# Fitting an antibody to a monooxygenase surface

How can an antibody grip a helix-and-loop surface where greasy side chains lie among polar and charged ones? It must cover the former without stripping water from the latter and leaving them unpaired. The target here is an antibiotic biosynthesis monooxygenase from Geodermatophilus.

Target: MSTAILINCFEVAPDQDERFLTLWKQADELLRSRGGYRSTCLHKALGPQARFRYINVAELDAVETWQSIVSSPGFGAIAEQMRQFQPSPGLYAVEISHTVPSTEPA

Starting Fv: VH: QVQLQESGPGLVKPSETLSLTCTVSGGSVRELFVYYGWIRQPPGKGLEWIGSIFSSGNTNYNPSLKSRVTISVDTSKNQFSLKMNSMTAADTAVYYCARSKVGEDFWEFLDNLNAFAYWGQGTLVTVSS VL: QSALTQPPSVSGAPGQRVAISCTGSSAEIGSGYRLHWYQQLPRTAPKLLIYGNTYRPSGVPDRFSGSQSGTSASLVITGLQPEDEADYFCQSFDFGTMISVFGTGTKVTVL

Modelled complex:
């Protein structure tokens, strides 16, 4: 299976939101410019019980897309700036998927 | 255990193209997040990085050599190769192929970029008429 | 082409500490780089001693250590042993360009 899900969890203090989002947007622009990037959603914790203040979920065409991204010029420099937020990117495949029907009339 | 073995001609005439192959055993050239490299060492001198190829196929070359170097992978033979055009006496050297370690996590991967943990024995290439 | 500058040679008696510097411009060493170190015994292929500025691969003794500060990096050998007599090379890797550069090499002599 060539389709891959990239999940990245970030530890961000509340007073660091602006700095984090600035860096994240720079990384996002680089990633989208490389192609093979189907979608990404950056999620913010709704409350203090969540371990990670931000979680990014991205859908990639293939595992090879992530390999190309991490070996590209400029990626390492952005990753180093992001290190303060302890990113933990990993590749996943969908193991199980369910869709619950809408409560709206069909 | 990953092992690397260089093969190719030991003698090349001036202006000809050098073609070397590195055969990988105990591992696969298709392994993700791995760099393969070519490094040379003129007799009695230091190491010079020629270039690297990442498992994705991306290549990066020493700027002083870039115009005449090509690195490629043959997955069917579990090999990667070096071609270097327009050889001169200055290119006489021991040529090594090398491979990075697979990192255990994202940060270890970044810390191992172009860090060559596995080396071939080296092959002497002499450029002489 | 630029190279990283290392002293041509250093020496020490068994048990002593030696340090090998690796110096470049800000374009060759800095916060956007990784430094690696290799040992090369006579007529053998180089062996990776230090990667990512400070980490030792499995099997490398803890008497070898690496550090980086500013545009300079250092390999330190403590408890110098006769088998440490070899050539030592630093290597930089630039995240911005994906280019590597080797240092000029240092011969370590054990007296």
């Amino acid at each position: 299976m060539s389709t891959a899900i990239l999940i990245n969890c970030f530890e961000v203090a509340p007073d660091q939101d602006e700095r984090f989002l600035t860096l994240w947007k720079q990384a996002d622009e680089l990633l989208r410019s490389r192609g093979g990037y189907r979608s990404t959603c950056l999620h913010k914790a709704l409350g203090p019980q969540a371990r990670f203040r931000y979680i990014n979920v991205a859908e990639l065409d293939a595992v090879e897309t992530w390999q190309s991204i991490v070996s590209s010029p400029g990626f390492g420099a952005i990753a180093e700036q992001m290190r303060q937020f302890q990113p933990s990117p990993g590749l996943y495949a969908v193991e199980i998927s369910h869709t619950v029907p809408s409560t709206e009339p069909a | 255990q990953v092992q690397l073995q260089e093969s190719g001609p030991g003698l090349v005439k001036p202006s000809e193209t050098l073609s070397l192959t590195c055969t990988v055993s105990g591992g696969s050239v298709r392994e993700l997040f791995v760099y393969y490299g070519w490094i040379r060492q003129p007799p009695g001198k230091g190491l010079e990085w020629i270039g690297s190829i990442f498992s994705s196929g991306n290549t990066n070359y020493n700027p002083s050599l870039k115009s005449r170097v090509t690195i490629s992978v043959d997955t069917s033979k579990n090999q990667f190769s070096l071609k270097m055009n327009s050889m001169t006496a200055a290119d006489t050297a021991v040529y090594y192929c090398a491979r990075s370690k697979v990192g255990e996590d994202f940060w270890e991967f970044l810390d191992n970029l172009n860090a060559f943990a596995y080396w071939g024995q080296g092959t002497l290439v002499t450029v002489s008429s | 082409q630029s190279a990283l500058t290392q002293p041509p040679s250093v020496s020490g008696a068994p048990g002593q500490r030696v340090a090998i510097s690796c110096t470049g411009s800000s374009a060759e060493i800095g916060s956007g780089y990784r430094l690696h170190w290799y040992q090369q015994l006579p007529r053998t292929a180089p062996k990776l001693l230090i990667y990512g500025n400070t980490y030792r691969p499995s099997g490398v003794p803890d008497r070898f250590s690496g550090s980086q500060s500013g545009t300079s990096a250092s390999l330190v050998i403590t408890g110098l042993q006769p088998e440490d007599e070899a050539d030592y090379f630093c290597q930089s890797f630039d995240f911005g360009t994906m280019i590597s550069v080797f240092g000029t090499g240092t011969k370590v002599t054990v007296l």

All structures and binding effects are computed, not measured. Numbering is sequential along each chain; antibody residues are marked VH or VL, and contact partners belong to the target.

## Design 1

Problem: Relative to the starting design, is VH Asn60Tyr a tighter or looser binder?

Solution: Tighter, by prediction. VH Asn60, in CDR-H2, has no steady contact. Tyrosine hydrogen-bonds to the Ser71 backbone and packs against Pro73, probably thanks to its longer reach. Although VH Phe54 loses contact with Gln67 and Val70, this becomes the running best.

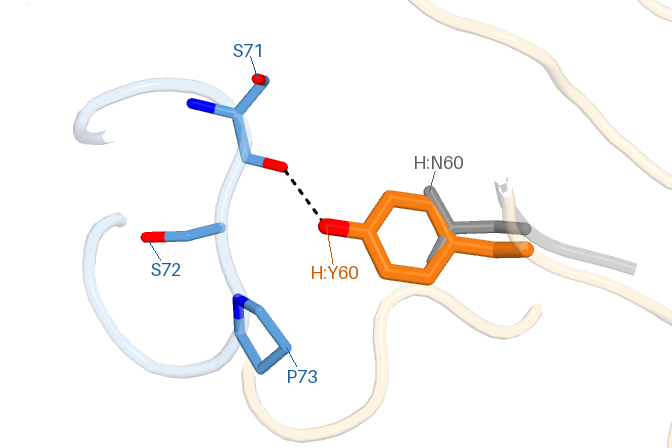
VH Asn60Tyr near Ser71 and Pro73, with the old side chain gray, the new orange and target residues blue. The close-ups each come from a single predicted structure, whose polar contacts are dashed; only those that persist from model to model count as bonds in the text.

## Design 2

Problem: True or false: VH Phe33Ile, Asn58Leu and Phe109Gly with VL Arg34Thr would outperform the running best.

Solution: False; it is predicted to underperform badly. The substitutions remove aromatic rings from the Trp66–Val70 stretch, VH Asn58's hydrogen bonds and VL Arg34's salt bridge to Glu80. No reliable bound arrangement emerges, so individual blame cannot be assigned.

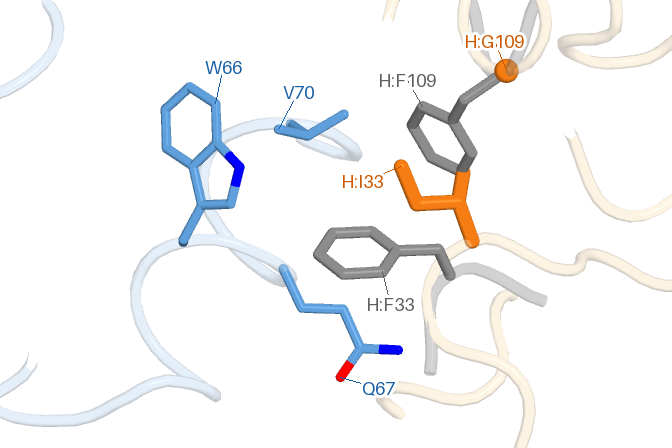
VH Phe33Ile and Phe109Gly beside target Trp66, Gln67 and Val70.

## Design 3

Problem: Does combining VH Ser56Ala, Asn58Tyr and Asp111Glu with VL Phe95Leu weaken binding?

Solution: Yes, computed binding weakens. VH positions 56 and 58 trade their hydrogen bonds around Ser71 for packing alone. VH Glu111 keeps the Arg83 salt bridge but sits near like-charged Glu80, and VL Leu95 loses a backbone bond to Gly74, which VL Gly96 picks up. Lost polar pairing may contribute, but nothing is isolated.

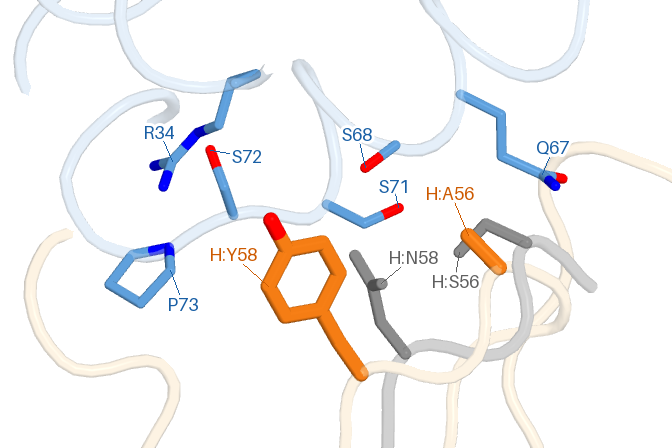
VH Asn58Tyr and Ser56Ala near target Gln67, Ser68, Ser71 and Pro73.

## Design 4

Problem: Is VL Gly32Asp a tighter or looser binder than the running best?

Solution: Neither; predicted affinity is about the same. This CDR-L1 position goes from no steady contact to grazing Ala77, whose methyl group offers a carboxylate no partner. Glycine stays.

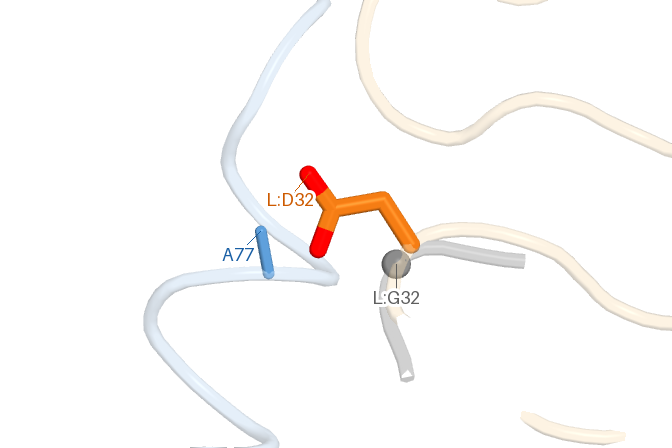
VL Gly32Asp near target Ala77.

## Design 5

Problem: True or false: VH Asn58Lys, Phe109Tyr and Leu110Ala with VL Phe95Leu would beat the running best.

Solution: False; modelled binding is far weaker. VH Lys58 bonds to Ser68 but abandons Ser71, and VH Ala110 loses leucine's packing on Phe75. VH Tyr109 and VL Leu95 preserve their predecessors' contacts, making the first two substitutions likelier, though unproven, causes.

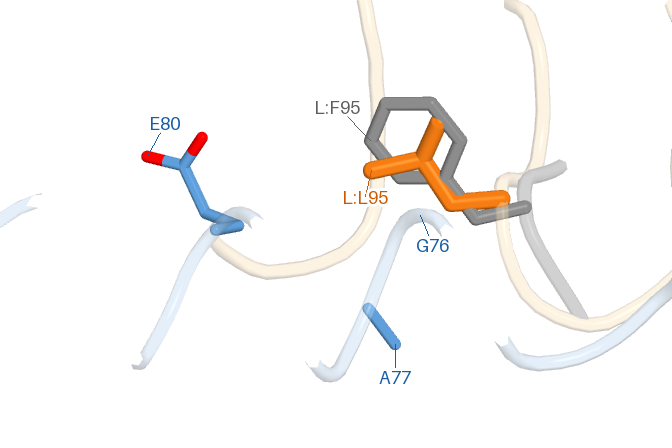
VL Phe95Leu beside target Gly76, Ala77 and Glu80.

## Design 6

Problem: Does VL Gly96Asn weaken binding?

Solution: No, computed binding looks unaffected. Glycine in CDR-L3 only brushes Pro73 and Gly74; asparagine also brushes Ala77, but its amide finds no hydrogen bond. The running best stands.

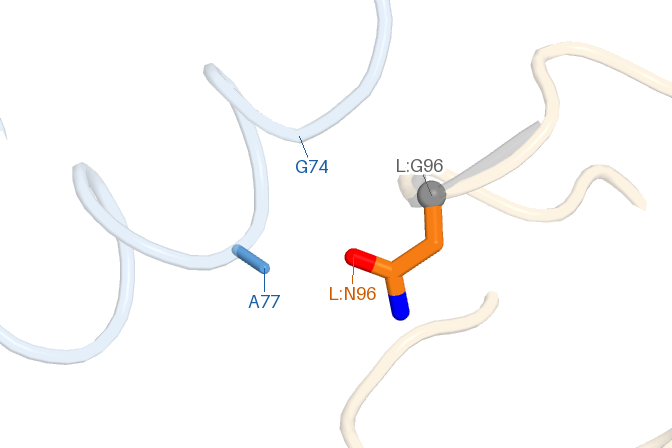
VL Gly96Asn near target Gly74 and Ala77.

## Design 7

Problem: Do VH Asn58Gln and Phe106Trp with VL Phe95Thr and Met98Gln give a tighter or looser binder?

Solution: Looser, as modelled. VH Trp106 gains Trp66 and Val70 while leaving Ala79, but VH Gln58 has no steady contact. VL Thr95 loses the Gly74 bond and its packing on Gly76 and Ala77; VL Gln98 bonds to the Ser71 backbone but releases Ser72 and Pro73. Together, these losses plausibly outweigh the gains.

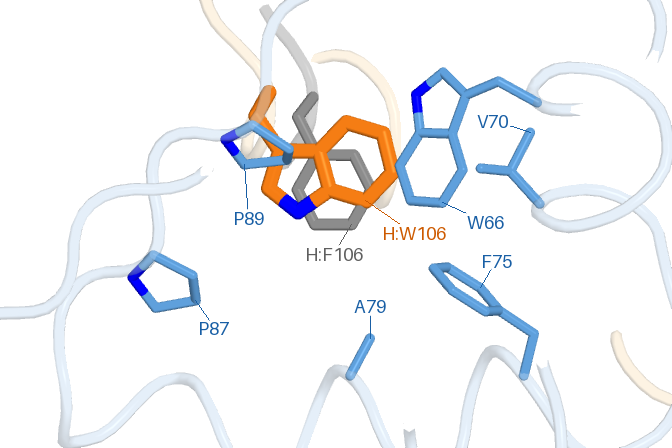
VH Phe106Trp among target Trp66, Val70, Phe75 and Pro89.

## Design 8

Problem: True or false: VH Asn58His would outperform the running best.

Solution: False; the two are predicted roughly to tie. Asparagine hydrogen-bonds to Ser71 and to the backbones of Ser68 and Ser71. Histidine concentrates its bonds on Ser68 and packs against both serines, apparently an even exchange. Asparagine stays.

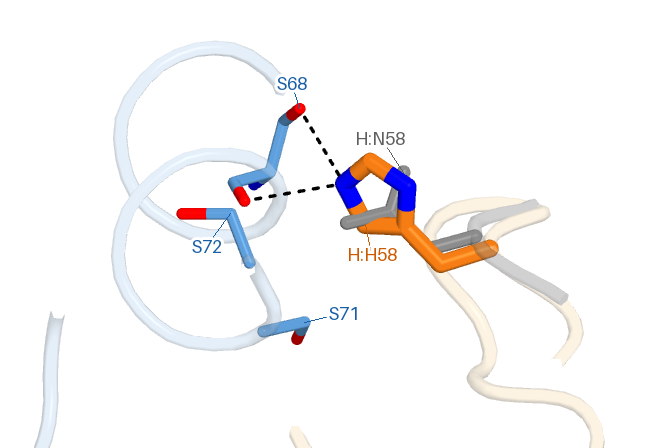
VH Asn58His beside target Ser68, Ser71 and Ser72.

## Design 9

Problem: Does VH Ser55Thr weaken binding?

Solution: No, predicted binding is essentially unchanged. Serine hydrogen-bonds to Gln67, whereas threonine only skims it, suggesting that this bond is worth little. Serine is retained.

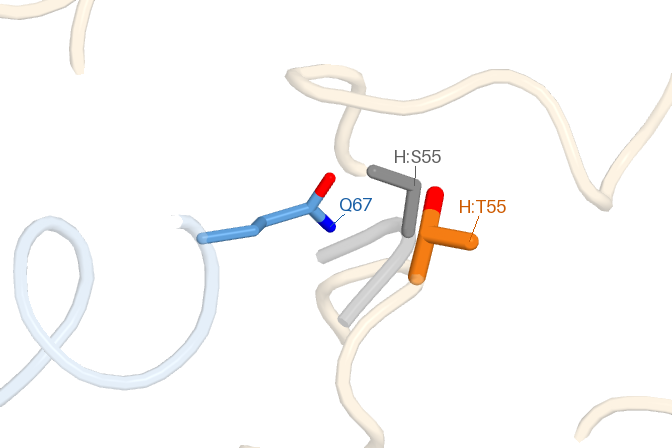
VH Ser55Thr beside target Gln67.

## Design 10

Problem: Is VH Phe33Met tighter or looser than the running best?

Solution: Neither; computed affinity roughly matches. Methionine in CDR-H1 keeps the packing on Gln67 and Val70, but the Trp66 contact disappears, as do the bonds to Gln67 from this backbone and VH Ser55. The ring seems dispensable, though the substitution is not adopted.

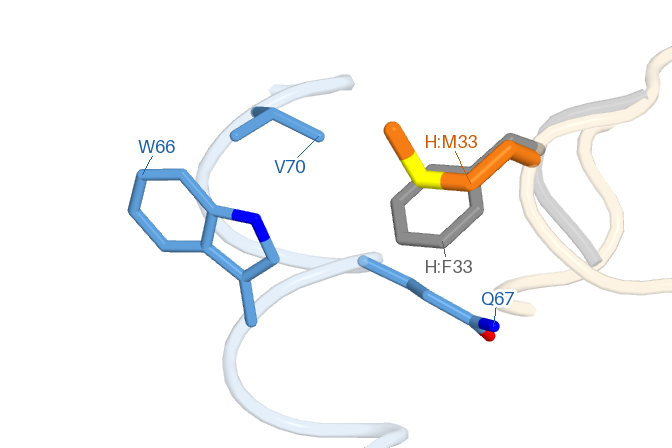
VH Phe33Met near target Trp66, Gln67 and Val70.

## Design 11

Problem: True or false: VH Leu32Tyr and Phe33Leu with VL Phe95Leu and Gly96Asn would outperform the running best.

Solution: True, by prediction, and all four carry forward. VH Leu32 touches only Gln67; tyrosine also packs on Val63 and Leu91 and hydrogen-bonds to Trp66. VH Leu33 keeps its hold on Gln67 but gives up Trp66 and Val70. VL Leu95 preserves its contacts, and VL Asn96 remains peripheral. The tyrosine, a greasy ring with a polar tip, is the likeliest contributor, but is untested alone.

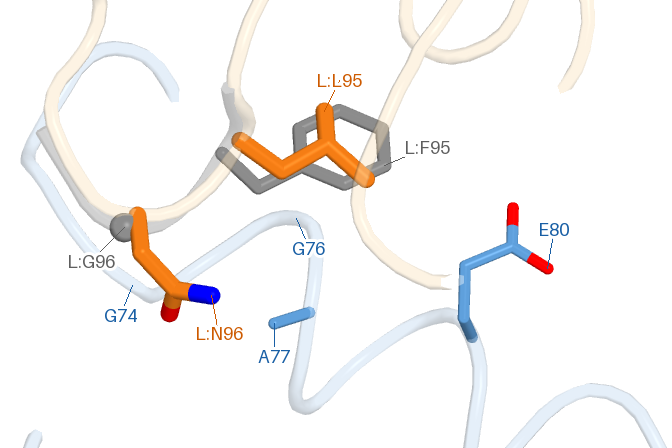
VL Phe95Leu and Gly96Asn near target Gly74, Gly76 and Ala77.

## Design 12

Problem: Does VH Tyr60Asp weaken binding?

Solution: Yes, in the prediction. Aspartate loses the Ser71 backbone bond and Pro73 packing, while VH Ser56 and Asn58 each lose a bond to Ser71. Like the original asparagine, it seems too short to reach. Tyrosine stays.

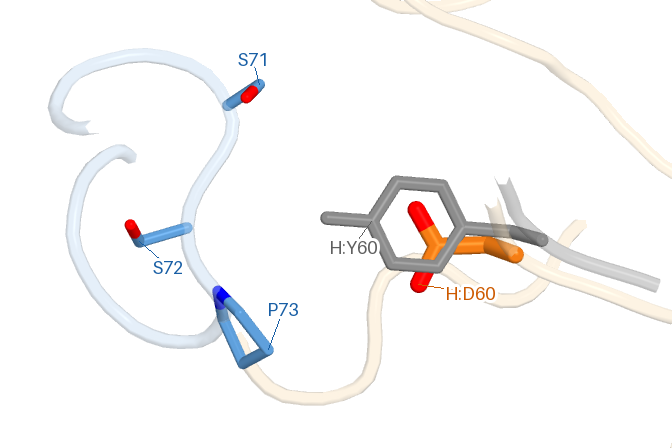
VH Tyr60Asp near target Ser71, Ser72 and Pro73.

## Design 13

Problem: Is VH Phe109Tyr tighter or looser than the running best?

Solution: Neither; modelled affinity is similar. The CDR-H3 ring still packs on Val70 and adds a hydrogen bond to its backbone, while VH Leu33 loses its bond to Gln67. The changes may cancel, and phenylalanine stays.

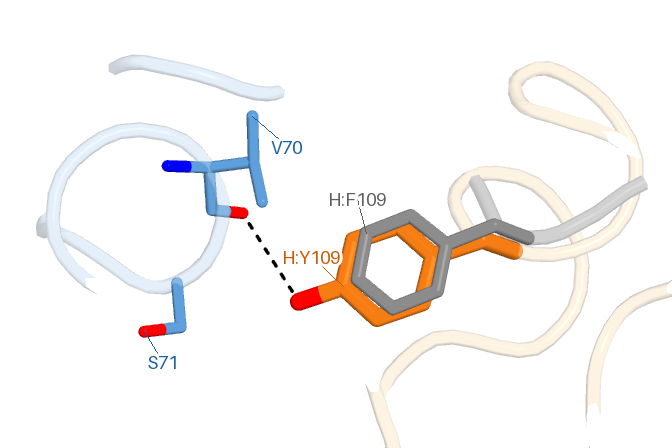
VH Phe109Tyr beside target Val70 and Ser71.

## Design 14

Problem: True or false: VH Phe54Leu would outperform the running best.

Solution: False; it is expected to underperform. Both side chains pack on Ser71, so direct contacts do not explain this. VH Leu33 gains Val70, but VH Tyr32 leaves Val63, and VH Leu33 and Ser56 each lose an interaction with Gln67. The ring may brace its neighbours.

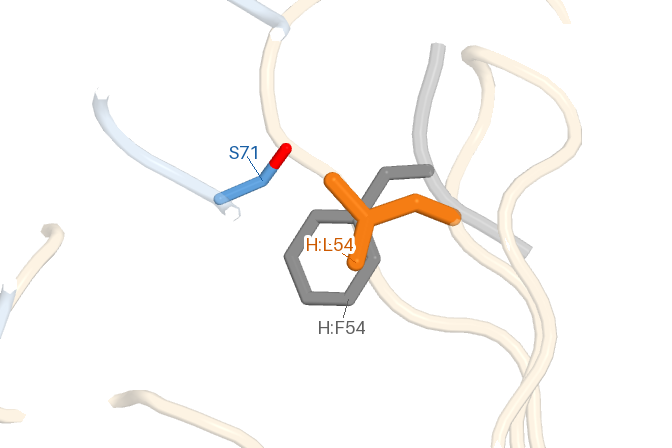
VH Phe54Leu beside target Ser71.

## What this target wants

Design 11 is the overall best, combining VH Leu32Tyr, Phe33Leu and Asn60Tyr with VL Phe95Leu and Gly96Asn. It is predicted to bind far better than the start, with moderate confidence in its interface.

Final Fv: VH: QVQLQESGPGLVKPSETLSLTCTVSGGSVREYLVYYGWIRQPPGKGLEWIGSIFSSGNTYYNPSLKSRVTISVDTSKNQFSLKMNSMTAADTAVYYCARSKVGEDFWEFLDNLNAFAYWGQGTLVTVSS VL: QSALTQPPSVSGAPGQRVAISCTGSSAEIGSGYRLHWYQQLPRTAPKLLIYGNTYRPSGVPDRFSGSQSGTSASLVITGLQPEDEADYFCQSFDLNTMISVFGTGTKVTVL

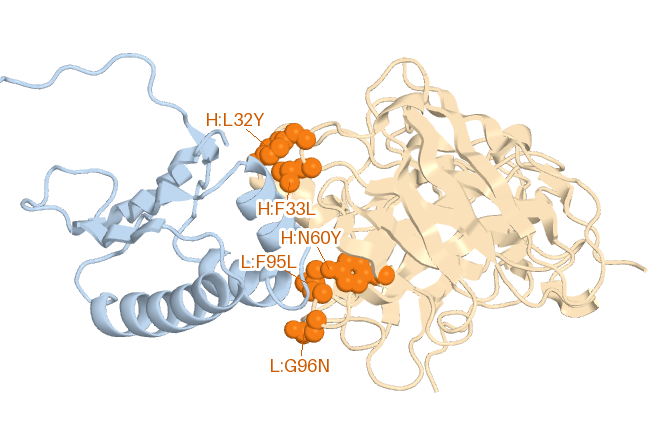
The final complex, with target pale blue, antibody pale orange and substituted side chains as orange spheres.

The predictions most clearly favor tyrosine at VH 60, reaching Ser71 and Pro73, and phenylalanine at VH 54. Less directly, they support VH Tyr32 against Val63, Trp66 and Leu91, and hydrogen bonding to the target's serines from VH Ser56 and from asparagine or histidine at VH 58.

In CDR-H3, the favored design lays large hydrophobic side chains at VH 106, 107, 109 and 110 over Val70, Phe75, Ala79 and Pro89. VH Asp111 pairs with Arg83 and VL Arg34 with Glu80, while VL Leu95 and Met98 cover the stretch from Ser71 to Ala77. None of these contacts is removed in isolation.

VH 33 appears to accept several hydrophobic residues, and the single substitutions at VH 55, VL 32 and VL 96 matter little. The predictions argue against short side chains at VH 60, leucine at VH 54, and combinations that sacrifice the Ser71 hydrogen bonds along with nearby packing.